A glutamate on an exposed strand sits in the middle of this site, with a phenylalanine, leucines and arginines around it. It belongs to a macroglobulin domain-containing protein from Dethiobacter alkaliphilus, and the binder is a nanobody. All structures here are computed, as is every verdict on whether binding rises, falls or holds; nothing is measured.

Target sequence, possibly one domain of the protein: MQQPIKLSANTNQSSYAAMEAVTVTIYARRNGDPAPSEQISLAVFRPTGTRTYRTKVHTDKNGICHTVFHLDARDITGSYSVEARASDGSLALTSFLVI

Starting nanobody, numbered sequentially along the chain: EVQLQASGGGLVQAGGSLRLSCAASGRTVSDYNVAWFRQAPGKEREFVTAIEGGDDGASYTDSVKGRFTISRDNAKNTVYLEMNSLKPEDTAVYYCATSGSEKDFPIHLAEFYKYWGQGTQVTVSS

That glutamate is the target's Glu83, which hydrogen-bonds to Ile107 and His108 in the binder's CDR3. From the same loop, Asp104 pairs with target Arg51, while Pro106 and Phe112 cover a patch around target Phe45 and Gly49. The nanobody's framework lies along target Gly89 to Leu91. This design is the first baseline, and mutations are always in the binder.

With D104Y+F105N+P106L+E111R, predicted binding falls sharply. These CDR3 mutations remove the charge facing target Arg51 and replace both Pro106 and Phe105, which grazes target Phe45. Glu111 has no stable contact to lose. The variant has no reliable docked structure, and the blame cannot be divided.

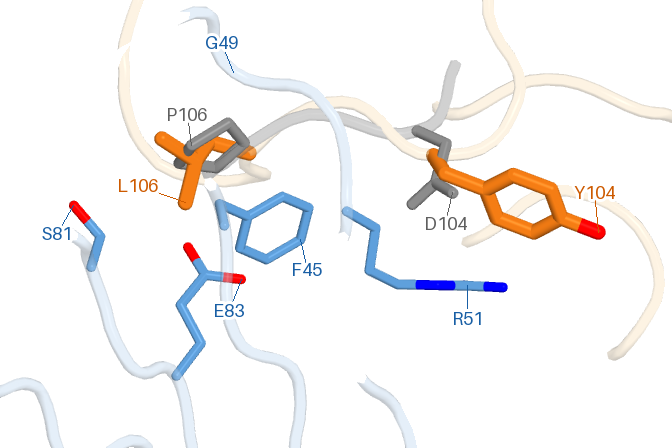
P106L and D104Y near target Phe45, Gly49 and Arg51, with old side chains in gray, new ones in orange and target residues in blue. Dashes in these pictures mark polar contacts in a single prediction; the text goes by what most predictions agree on, which may be fewer bonds.

For P106L+I107F+E111S+F112W, the computed result is a large loss against the baseline. Pro106 and Phe112, which flank target Gly49, both grow, as does Ile107 beside target Glu83. Crowding is plausible, but the model cannot place the binder with confidence.

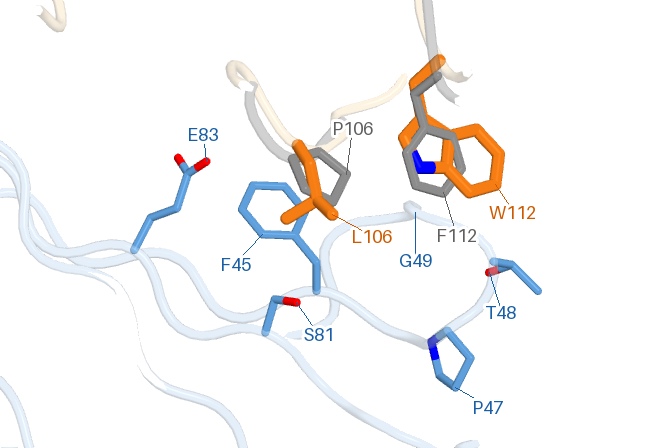
P106L and F112W with target Phe45, Thr48, Gly49 and Glu83.

In G57Y+D104N+F105L+F112Y, predicted recognition of the target is much poorer. Gly57 in CDR2, barely within reach of target Arg85, gains a ring. In CDR3, Asp104 loses its charge, Phe105 shrinks and Phe112 gains a hydroxyl. No dependable complex emerges to show which matters.

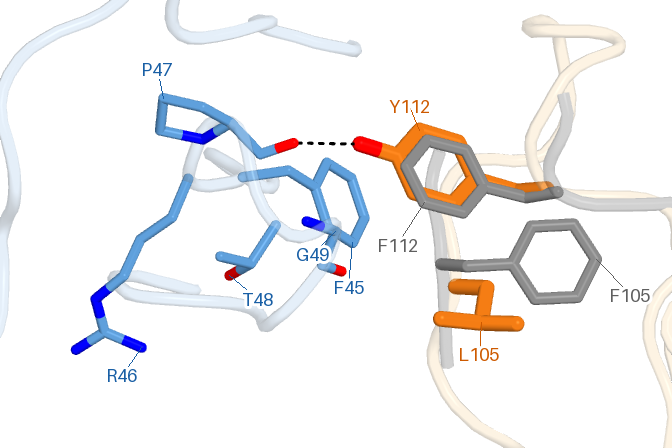
F112Y and F105L beside target Phe45, Thr48 and Gly49.

D104K alone sends predicted binding steeply down. Aspartate forms a salt bridge with target Arg51, whereas lysine would bring like charges together. Repulsion is the likely cause, though the variant's docking is too uncertain to show it.

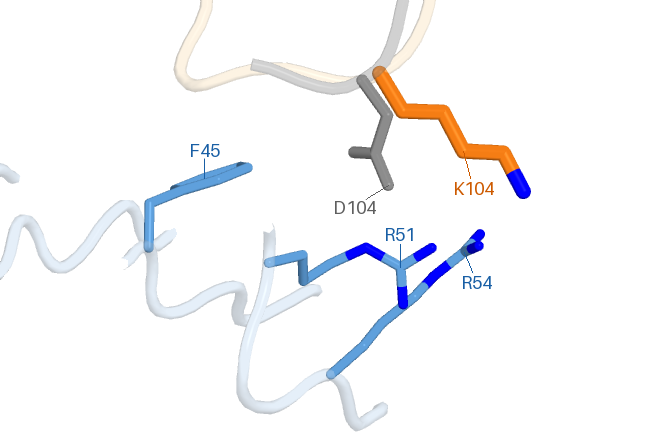
D104K laid onto the baseline's pose, with target Phe45, Arg51 and Arg54.

G57I yields a predicted gain and becomes the baseline. Where glycine only brushes target Arg85, isoleucine rests against it. Arginine has a hydrocarbon stem beneath its charged tip, so it can make a good partner for a nonpolar side chain. Elsewhere, binder Asp104 loses its snug fit against target Arg51 but keeps the salt bridge.

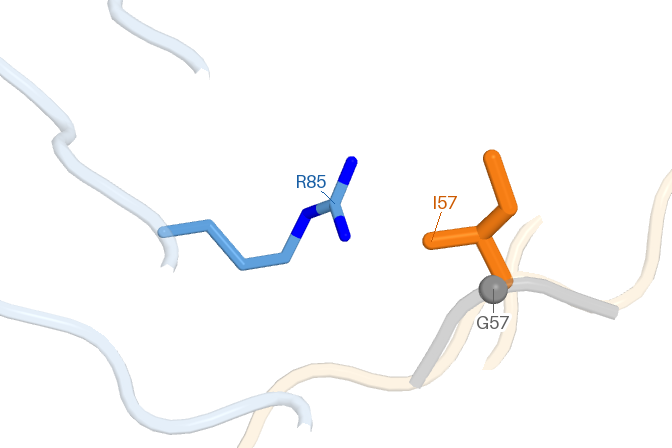
G57I next to target Arg85.

With D104E, modelled recognition is poorer, so the baseline stands. Glutamate carries the same charge on a longer arm and still forms the salt bridge to target Arg51. The contacts do not explain the drop.

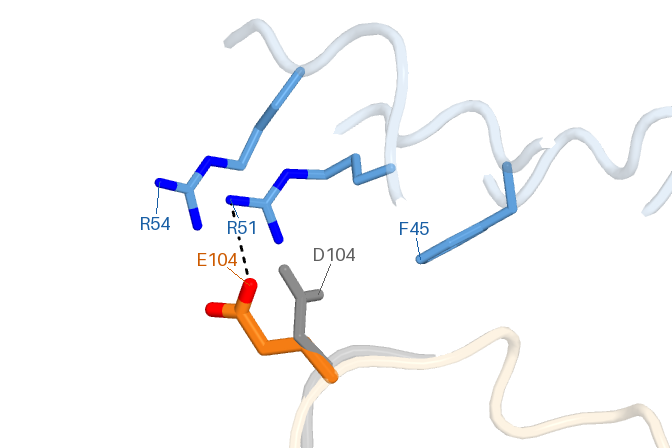
D104E with target Phe45, Arg51 and Arg54.

F112W lowers predicted binding drastically. The binder's phenylalanine lies against target Thr48 and Gly49, and with tryptophan no convincing complex forms. Since glycine lets a ring come right up to the backbone, there may be little room for a larger one.

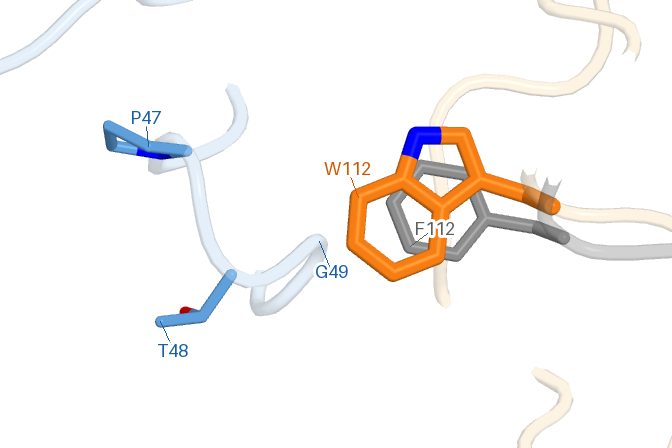
F112W beside target Pro47, Thr48 and Gly49.

H108F also comes out far below the baseline in the prediction. Histidine nestles against target Glu83 and Leu93 and hydrogen-bonds to Glu83 through both backbone and side chain. Phenylalanine offers a ring with no hydrogen-bonding atoms, which probably suits the carboxylate badly. Its placement remains unresolved.

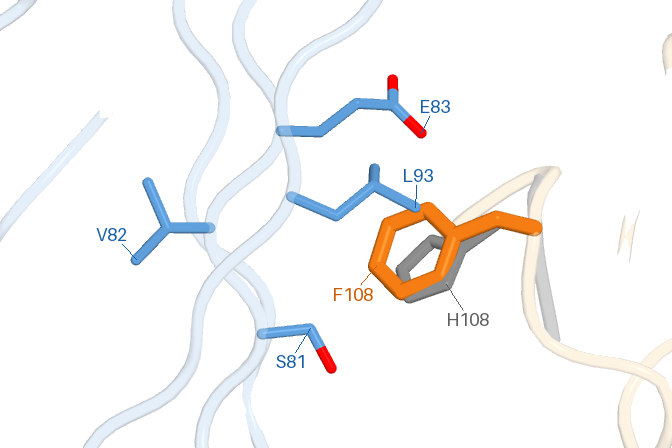
H108F near target Ser81, Glu83 and Leu93.

In D31T+A58T+D104E+K114D, predicted recognition improves, and all four mutations join the baseline. Ala58 in CDR2 only skims target Arg85 and Gly89, but Thr58 hydrogen-bonds to Arg85 through its backbone, and neighboring Ser59 gains a hydrogen bond to it too. Glu104 keeps the salt bridge and now presses against target Phe45 and Arg51. Positions 31 in CDR1 and 114 in CDR3 have no lasting contact before or after. No single mutation can claim the gain, least of all D104E, which does worse on its own.

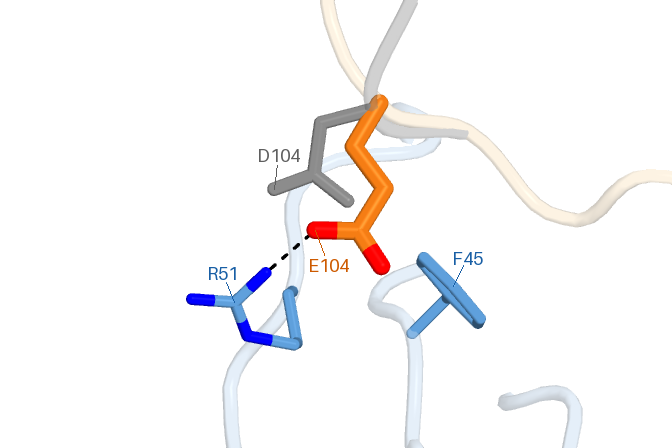
D104E with target Phe45 and Arg51.

I57G+T58A+E104D+I107L takes predicted binding a long way down, leaving no trustworthy complex. Three mutations restore starting residues, undoing the changes that face target Arg85 and Arg51. The fourth shifts the side-chain branch at position 107, whose backbone bonds to target Glu83. Any of them could contribute.

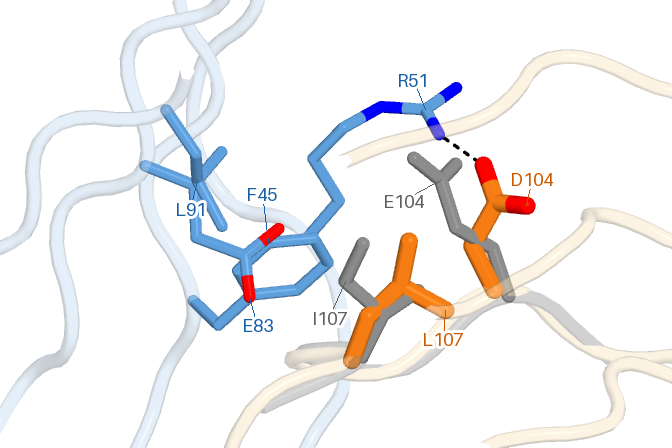
E104D and I107L with target Phe45, Arg51, Glu83 and Leu91.

For T28S, computed binding is about level with the baseline, and the mutation is not kept. Neither residue at this CDR1 position makes steady contact with the target, so losing a methyl group presumably matters little.

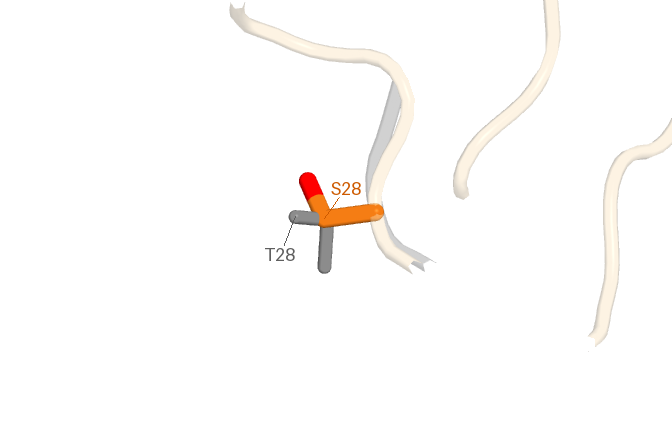
T28S, with no target residue close enough to draw.

With L109Y, expected recognition is far weaker. This CDR3 leucine only just reaches target Ser81, yet tyrosine leaves the docking uncertain. The larger ring might crowd the target or disturb the loop, so a light contact need not mean spare room.

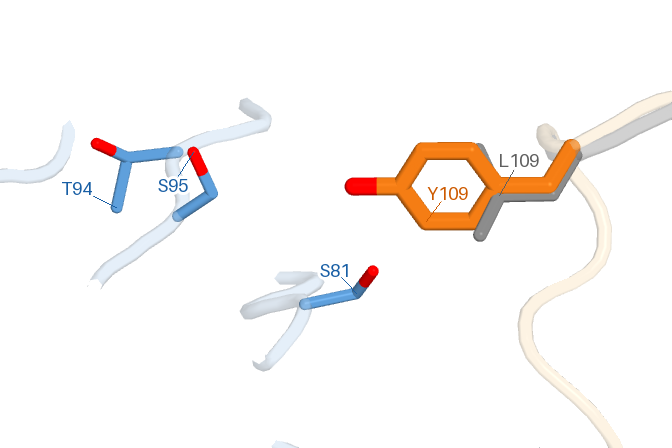
L109Y laid onto the baseline's pose, with target Ser81, Thr94 and Ser95.

E111K moves predicted binding upward and is carried into the baseline. Glutamate has no stable contact here, and lysine merely grazes target Pro47. That hardly explains the gain; the charge reversal may act on the loop's shape or the wider electrostatics.

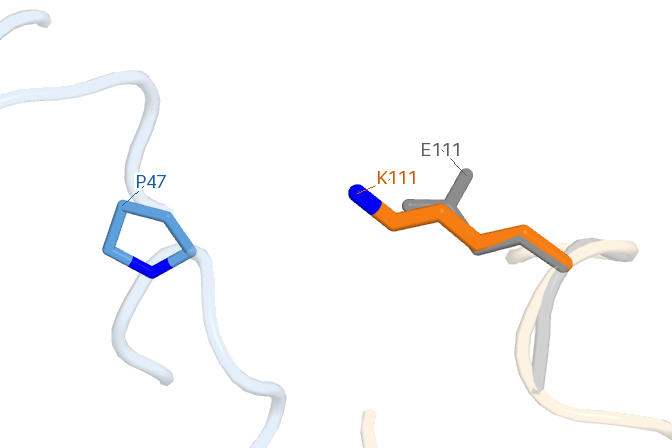
E111K near target Pro47.

E104F+F105D+P106L+I107Y brings a heavy predicted loss and no credible docking. Rewriting this stretch of CDR3 removes the acid paired with target Arg51, puts a charge near target Phe45, replaces the proline and enlarges the residue bonded to target Glu83. The effects cannot be separated.

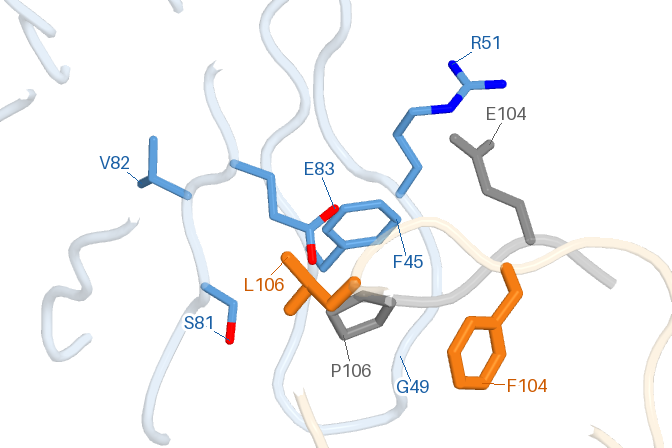
P106L and E104F laid onto the baseline's pose, with target Phe45, Gly49, Arg51 and Glu83.

In P106E, modelled recognition is much worse, and the binder finds no settled position. Proline sits against target Phe45 and Gly49 while restraining the CDR3 backbone. Glutamate gives up that rigidity and brings a charge to a largely nonpolar spot.

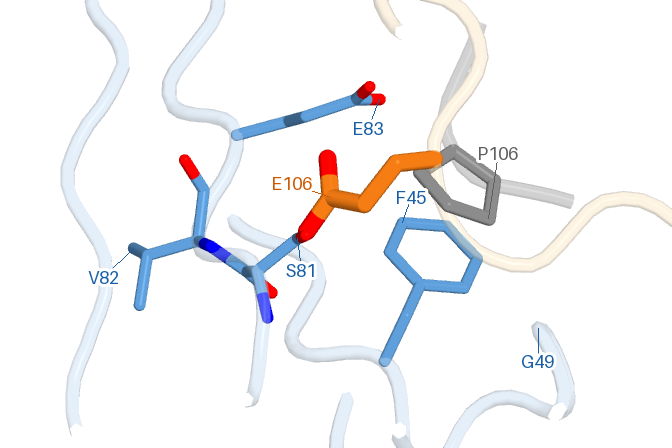
P106E laid onto the baseline's pose, with target Phe45, Gly49 and Glu83.

P106M likewise cuts predicted binding severely, again without a reliable complex. Methionine is nonpolar and could in principle suit target Phe45, so charge cannot be the whole story at this position. Proline's compact shape or its hold on the loop is the likelier requirement.

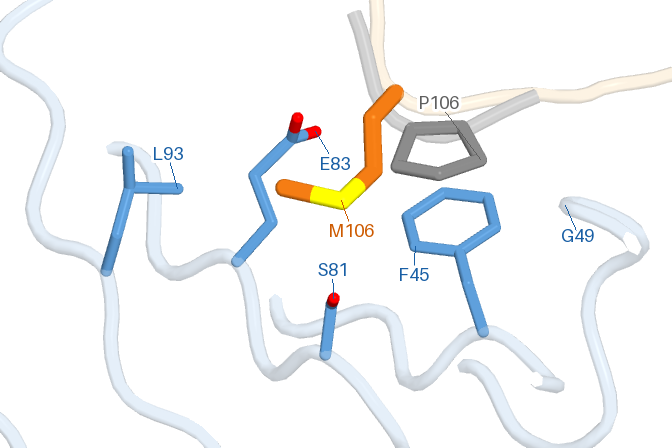
P106M with target Phe45, Gly49, Ser81 and Leu93.

I57G on its own gives a large computed loss. Isoleucine's close contact with target Arg85 dwindles to a faint touch with glycine. This mirrors the earlier gain from G57I and supports a role for the side chain itself.

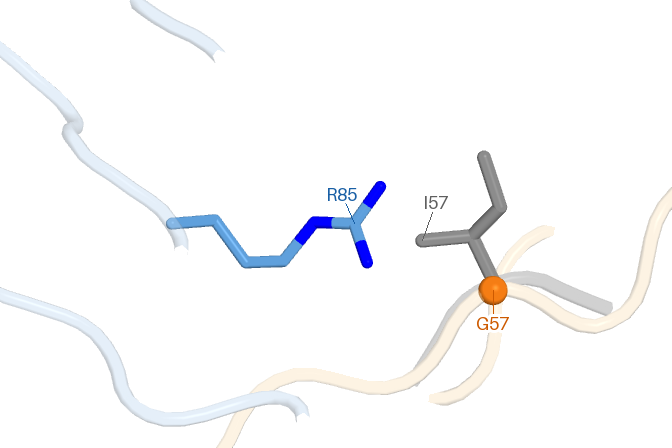
I57G next to target Arg85.

The best design overall is therefore the baseline reached with E111K. It carries D31T+G57I+A58T+D104E+E111K+K114D, has a confidently modelled interface and is predicted to bind far better than the start.

Final sequence: EVQLQASGGGLVQAGGSLRLSCAASGRTVSTYNVAWFRQAPGKEREFVTAIEGGDDITSYTDSVKGRFTISRDNAKNTVYLEMNSLKPEDTAVYYCATSGSEKEFPIHLAKFYDYWGQGTQVTVSS

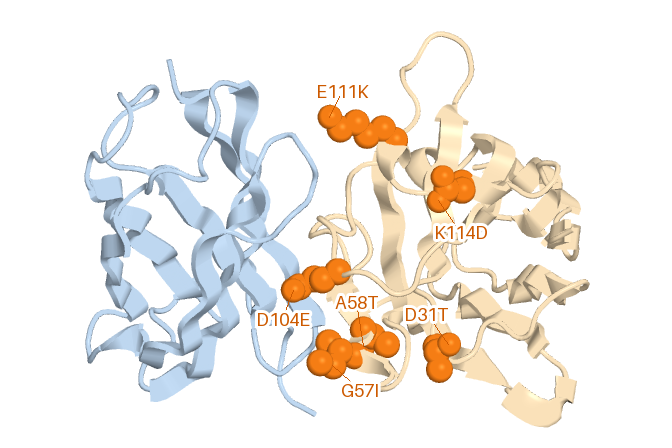
The whole final complex, with the target in pale blue, the binder in pale orange and side chains that differ from the start as orange spheres.

So what does this target want? The predictions favor a CDR3 with compact, rigid Pro106 against target Phe45 and Gly49, and Phe112 over target Thr48 and Gly49. Target Glu83 is best served by the backbone of Ile107 and the polar ring of His108. Target Arg51 calls for an acid at binder position 104, with aspartate or glutamate depending on the surrounding sequence. In CDR2, the models prefer nonpolar Ile57 against target Arg85, supported by hydrogen bonds from Thr58 and Ser59. They also prefer lysine to glutamate at binder position 111, for unclear reasons.

The framework carries the rest, although no variant tests it. Binder Phe47 covers target Leu91, Tyr60 pairs backbones with target Gly89 and Leu91, and Asp62 and Lys65 form salt bridges with target Lys6 and Asp88, respectively.

In the binder, the predictions argue against lysine at 104, replacing Pro106, phenylalanine at 108, tyrosine at 109, tryptophan at 112 and a return to glycine at 57. They favor keeping the CDR3 residues that fit closely and adding contact around target Arg85.